Biochemist: The target is the histone-like protein H-NS C-terminal domain-containing protein from Comamonadaceae, possibly just one domain of it. Its sequence is: MGIMAYTFEEIKKLEQKAAEAAQKLQEARQEFKSVSIVKVKEEIKLFGLSPLELFTRQEIESALDRAPKKQSSEKPKDDDAKPRVNVVIFRDPASGTEWNGKGPMIPKWLVALKQDGKLYKDFLVEGTKWNGKPEKAPHWVKALQEEGVSLS

The starting design, a 68-residue minibinder, is: SMREIDYLYEQIMDVPDEWMTPELYRMFGETTFRMQEVLNEGGGLSAGDIAIFAALLREILDRARANS

How does it sit?

Structural biologist: Every structure and outcome here is computed from predicted complexes, and none is measured. The binder has three helices and mainly engages two target loops. Its M2, I5, Y9, M35, Q36, L39 and L45 gather around the target's G103 to I106. Its I12, M13, V15, Y25 and F28 surround target K136, while D17 forms a salt bridge with target K133, and T32 and F33 meet target H139. The third helix touches the target farther away. Each mutant is compared with the parent, meaning the best design so far.

Biochemist: What happens to binding when the binder carries E18S and Y25L?

Structural biologist: It probably deteriorates sharply, and the prediction settles on no reliable pose. In the parent, loop residue E18 has no stable contact, while Y25, in helix 2, lies against target E135 and K136. Leucine offers less surface and serine removes a charge, but neither can be singled out.

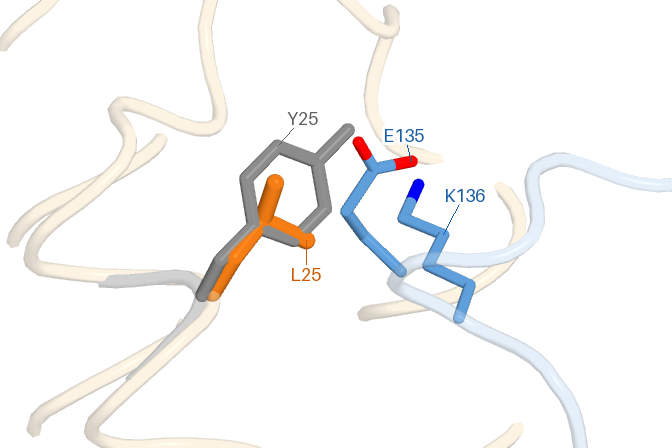
Y25L on the parent's pose beside target E135 and K136, with the old side chain gray, the new one orange and target residues blue, as in all close-ups. The close-ups each come from a single predicted structure, whose polar contacts are dashed; the description keeps to bonds found in a majority of the models.

Biochemist: Is E10Y with D14L an upgrade?

Structural biologist: No, a large predicted downgrade, with the binder's placement uncertain. Both helix 1 acids only graze the target, E10 at K102 and G103, and D14 at K82. Two uncharged, greasy replacements may give up attraction to those lysines.

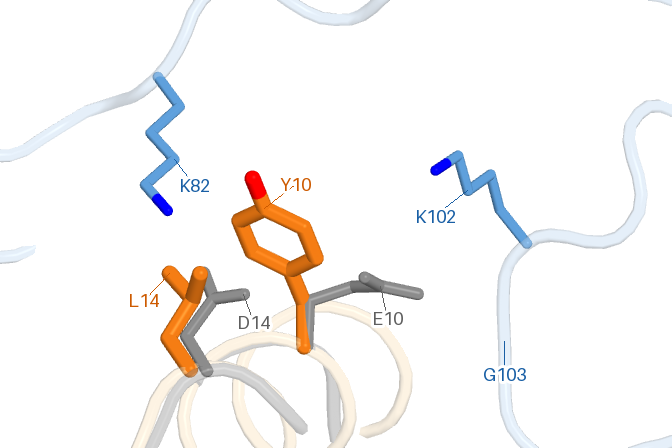
E10Y and D14L on the parent's pose, with target K82, K102 and G103.

Biochemist: Do you estimate that D17Y with G44Q strengthens, weakens or preserves binding?

Structural biologist: Weakens it greatly, by this estimate, and no dependable complex emerges. Tyrosine cannot reproduce the salt bridge from loop residue D17 to target K133. G44 only brushes target K108, but glutamine could restrict the loop that holds it, so either change may contribute.

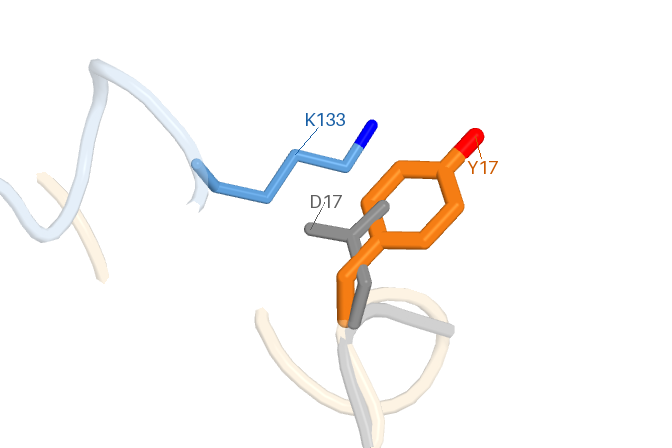
D17Y on the parent's pose, with target K133.

Biochemist: Does the T32A, R63A mutant bind less well than the parent?

Structural biologist: Yes, it is predicted to bind less well, in a shifted pose. T32, in helix 2, rests against target H139 and hydrogen-bonds to it through the backbone, whereas alanine hardly reaches it. In helix 3, R63 bonds to the backbone of target L49, and alanine makes no lasting contact. Both losses could matter.

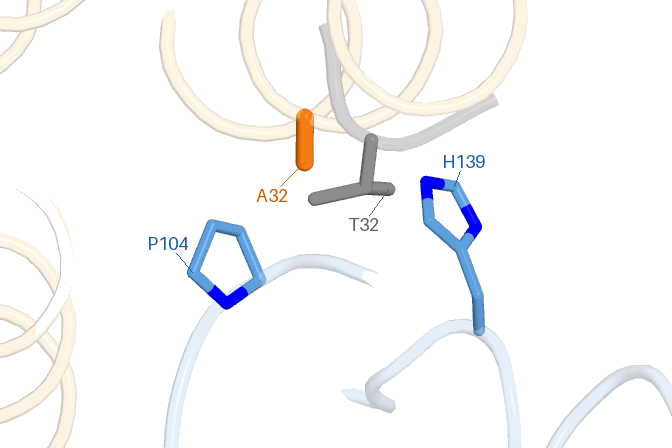
T32A, with target P104 and H139.

Biochemist: Does binding get worse or better with Y9K and D14G?

Structural biologist: Much worse, most likely, with no trustworthy pose. The Y9 ring in helix 1 covers target G103 and P104, a flat, compact surface that a flexible, charged lysine should suit poorly. Glycine at 14 also removes the acid near target K82 and may loosen the helix.

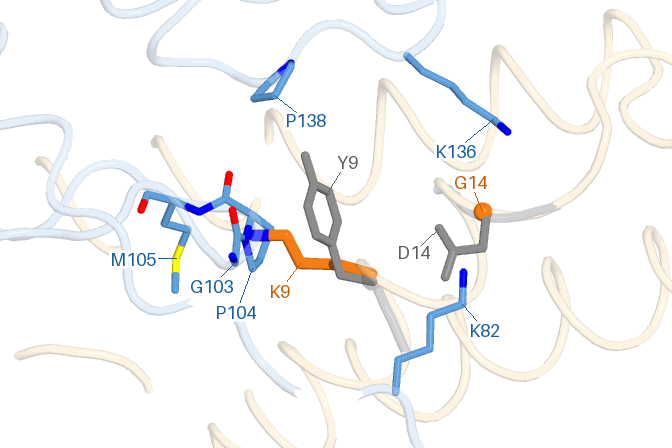
Y9K and D14G on the parent's pose, with target residues including K82, G103 and P104.

Biochemist: What happens with D14L and M35Q?

Structural biologist: Binding probably falls steeply, and the docking becomes uncertain. M35, in helix 2, nestles against target P104 and M105, and glutamine would put a polar amide on that nonpolar patch. But D14L again removes the acid by target K82, and it appeared in an earlier large loss.

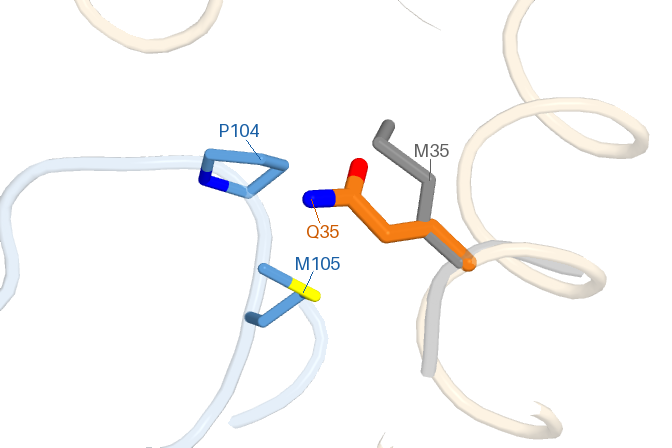
M35Q on the parent's pose, with target P104 and M105.

Biochemist: Is F28D with T32Y an upgrade?

Structural biologist: No, the prediction is a severe downgrade without a credible pose. F28, in helix 2, leans on target K136. A lysine has a long hydrocarbon stem that a ring can cover, and aspartate cannot do that despite its complementary charge. Tyrosine at 32 may also be too bulky beside target H139.

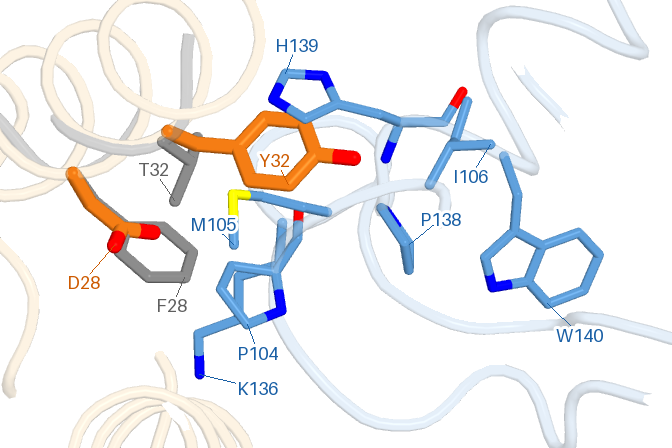
F28D and T32Y on the parent's pose, with target residues including K136, P138 and H139.

Biochemist: What is your estimate for I5E with I12L: stronger, weaker or preserved?

Structural biologist: Far weaker, by this estimate, with no settled placement. Both are in helix 1. I5 touches target P104, where glutamate would press a charge against a nonpolar ring. I12 bonds to target K136 through its backbone, which leucine could also do. I suspect I5E more, though nothing isolates it.

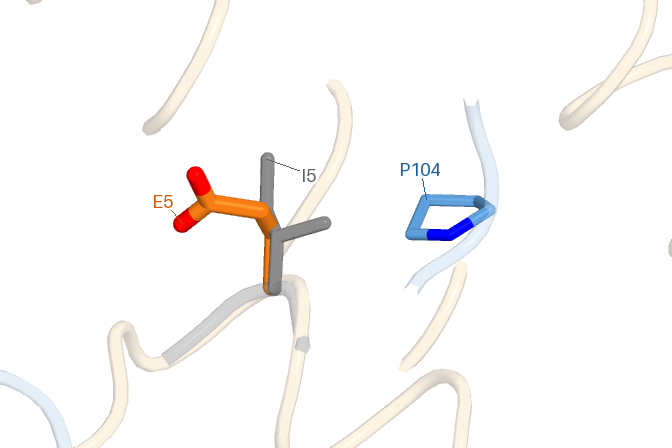
I5E on the parent's pose, with target P104.

Biochemist: Does the mutant with M20D and G44W bind less well?

Structural biologist: Yes, far less well in the prediction, which finds no reliable arrangement. These loop residues only skim the target, M20 at K136 and G44 at K108. Such light contacts explain little. The changes might instead disturb the binder's own turns, especially with tryptophan replacing glycine.

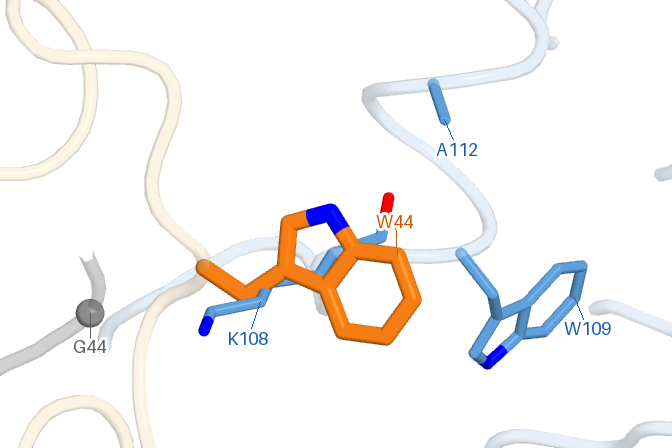
G44W on the parent's pose, with target K108, W109 and A112.

Biochemist: Worse or better with E4S and Y25N?

Structural biologist: Worse, most likely, and the pose moves. Position 4, in helix 1, has no stable contact either way. Y25 lies against target E135 and K136, but asparagine only grazes E135. A short, polar side chain plausibly covers too little of that loop.

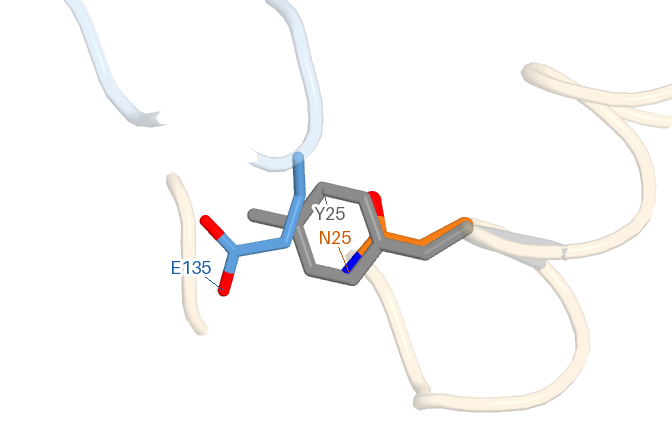
Y25N, with the parent overlaid on the new pose, beside target E135.

Biochemist: What happens when Y9K is paired with A51S?

Structural biologist: Binding probably deteriorates badly, leaving the pose unresolved. A51, in helix 3, scarcely meets target L64, and serine is a small change. Both Y9K mutants suffer large losses, which suggests, without proving it, that the ring over target G103 and P104 matters.

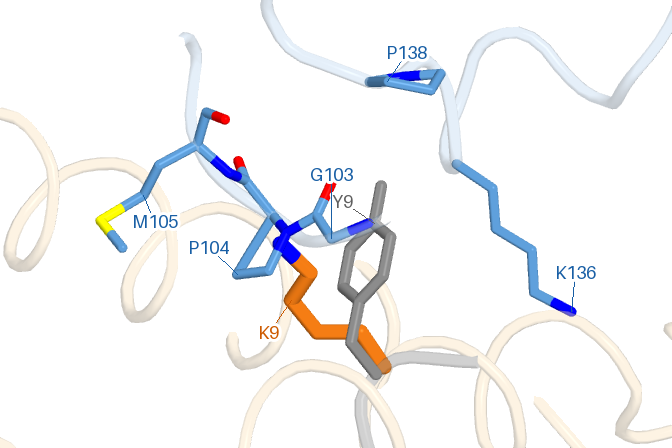
Y9K on the parent's pose, with target residues including G103 and P104.

Biochemist: Is G29R with F33T an upgrade?

Structural biologist: Yes, a predicted upgrade, and this mutant becomes the parent. Both changes are in helix 2, and the pose shifts. G29 has no stable contact, while arginine just reaches target K142. F33 has a backbone hydrogen bond to target H139, which threonine only brushes. Those contacts don't explain the gain, though replacing a glycine may steady the helix.

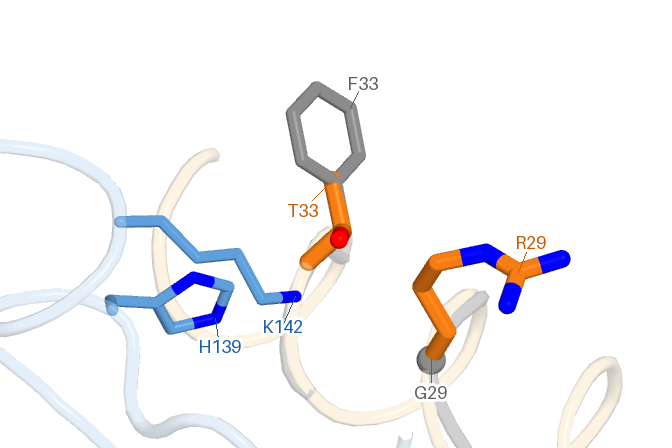
G29R and F33T, with the previous parent overlaid on the new pose, beside target H139 and K142.

Biochemist: On that parent, would you estimate that R3K with T32H strengthens binding, weakens it or preserves it?

Structural biologist: Weakens it markedly, by this estimate, with no convincing pose. R3K keeps the charge at a helix 1 position with no regular target contact. T32H puts a ring where threonine fits against target H139. Alanine, tyrosine and histidine at 32 all accompany losses, so threonine's size and hydroxyl may suit that spot, although each came with a second change.

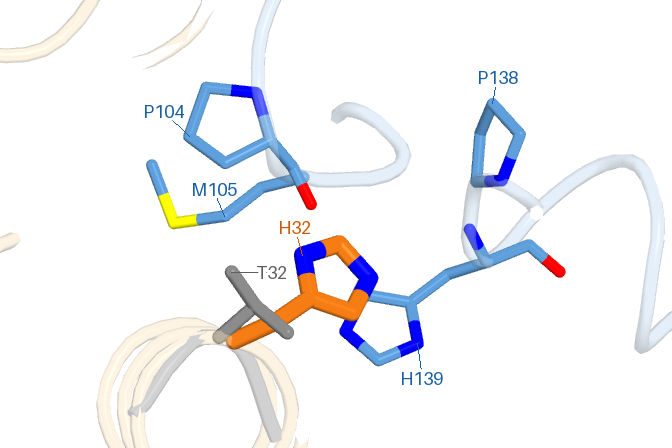
T32H on the parent's pose, with target residues including P138 and H139.

Biochemist: Does the E10D, Y25L mutant bind less well than the parent?

Structural biologist: No, it is predicted to bind better, so both changes carry forward. The pose adjusts, and the acid at 10 trades a faint touch on target K102 for one on target R84. Leucine at 25 stays against target E135 but loses K136. The contacts don't account for the improvement. Y25L accompanied a large loss earlier, with E18S on the starting design, so its companion change or the background evidently matters.

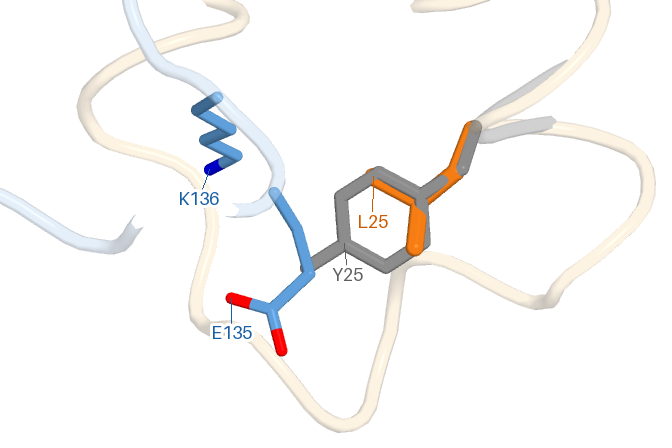
Y25L, with the previous parent overlaid on the new pose, beside target E135 and K136.

Biochemist: Does binding get worse or better with M35L and N67D?

Structural biologist: Much worse, most likely, with a displaced pose. Leucine touches target P104 and M105 just as methionine does, and position 67, at the end of helix 3, stays clear of the target. The contacts leave this unexplained. Both replacements for M35 accompany large losses, so its flexible, unbranched, nonpolar chain may fit particularly well.

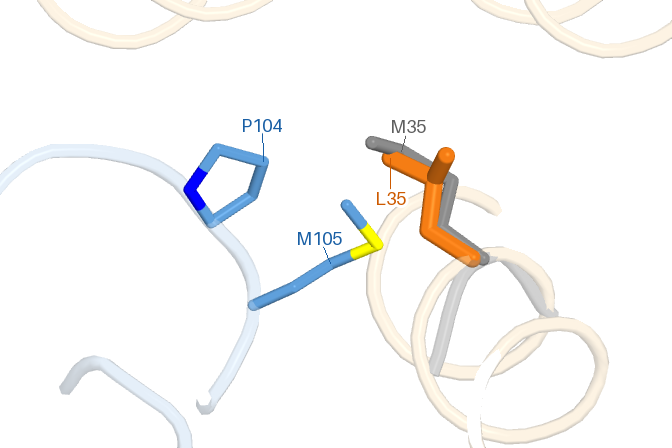
M35L, with the parent overlaid on the new pose, beside target P104 and M105.

Biochemist: What happens with Q36W and I52H?

Structural biologist: Binding probably drops a long way. Q36, in helix 2, lies against target M105 and I106 and hydrogen-bonds to the I106 backbone. Tryptophan keeps the packing and adds target H139, but loses that bond. Position 52, in helix 3, has no stable contact in this parent or the mutant.

As the pose shifts, D10 gains a bond to the backbone of target G103, and L25 reaches target K136. However, D17 loses its salt bridge to target K133, and L39 and N40 leave target K108 and V111. The large ring may be levering the binder away from those anchors.

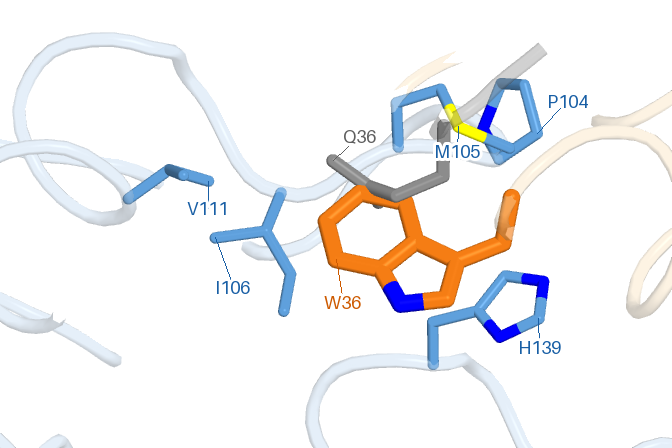
Q36W, with target residues including M105, I106 and H139.

Biochemist: Is V15A with E59D an upgrade?

Structural biologist: Yes, it is a predicted upgrade and becomes the parent. Loop residue 15 bonds to target K136 through its backbone, so alanine keeps that link. Position 59, in helix 3, has no stable contact before or after. In the shifted pose, L25 regains target K136 and R29 hydrogen-bonds to the backbone of target E135. A smaller residue at 15 may let that loop settle in, but the two changes can't be separated.

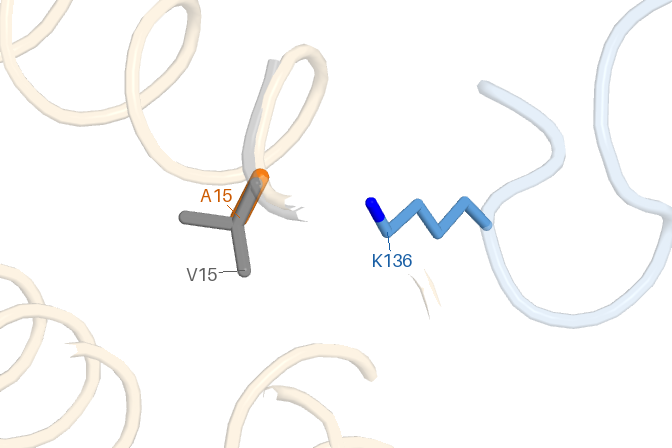
V15A, with the previous parent overlaid on the new pose, beside target K136.

Biochemist: By your estimate, does L8P with M20Q strengthen, weaken or preserve binding?

Structural biologist: It is expected to weaken it drastically, and no reliable pose remains. L8 has no regular target contact, but proline inside helix 1 would probably disrupt the helix that presents I5 and Y9. M20 only brushes target K136, although both of its polar replacements accompany large losses, so it may support the binder's loop.

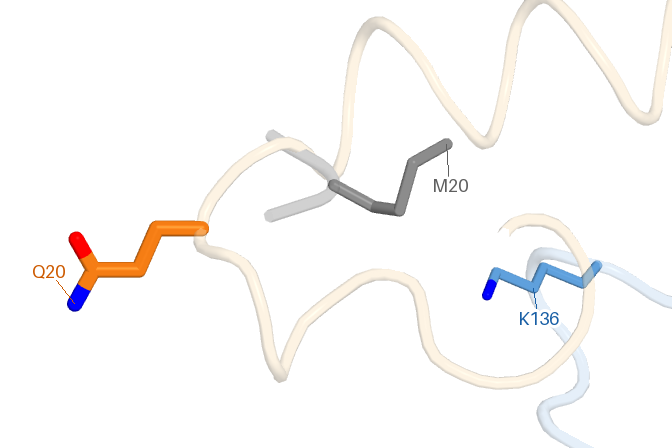
M20Q on the parent's pose, with target K136.

Biochemist: Which design comes out best overall?

Structural biologist: The one carrying E10D, V15A, Y25L, G29R, F33T and E59D. Its modelled interface is confident, and it is predicted to bind far better than the start. Its sequence is: SMREIDYLYDQIMDAPDEWMTPELLRMFRETTTRMQEVLNEGGGLSAGDIAIFAALLRDILDRARANS

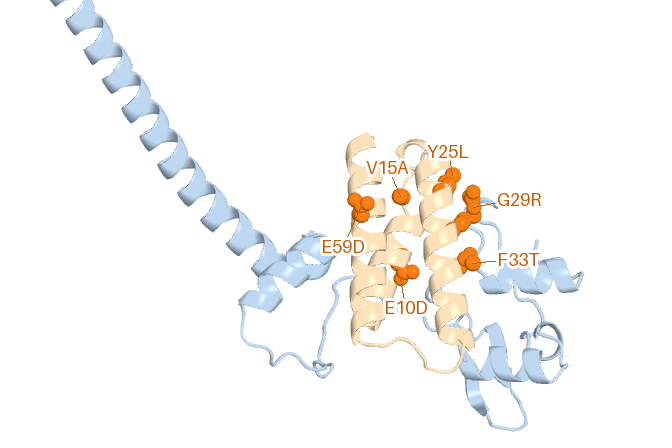
The final complex, with the target pale blue, the binder pale orange and side chains that differ from the start as orange spheres.

Biochemist: So what does this target want from a binder?

Structural biologist: The predictions favor nonpolar cover for the target's G103, P104 and M105, supplied by binder M2, I5, Y9, M35, L39 and L45, with Q36 bonding to the backbone of target I106. Around target K136, they favor backbone hydrogen bonds from binder positions 12, 13 and 15, flanked by F28 and a sizeable hydrophobic residue at 25. Alanine is enough at 15, and R29 can reach the backbone of target E135.

They also favor acids at binder 14 and 17, which in the final design form salt bridges with target K82 and K133, and a compact threonine at 32, hydrogen-bonded to target H139.

They disfavor charges at binder 5, 9 and 28, rings at 32 and 36, replacing M35, M20 or G44, and proline within helix 1. Since every change came paired with another, these preferences are inferences, best supported where several mutants agree.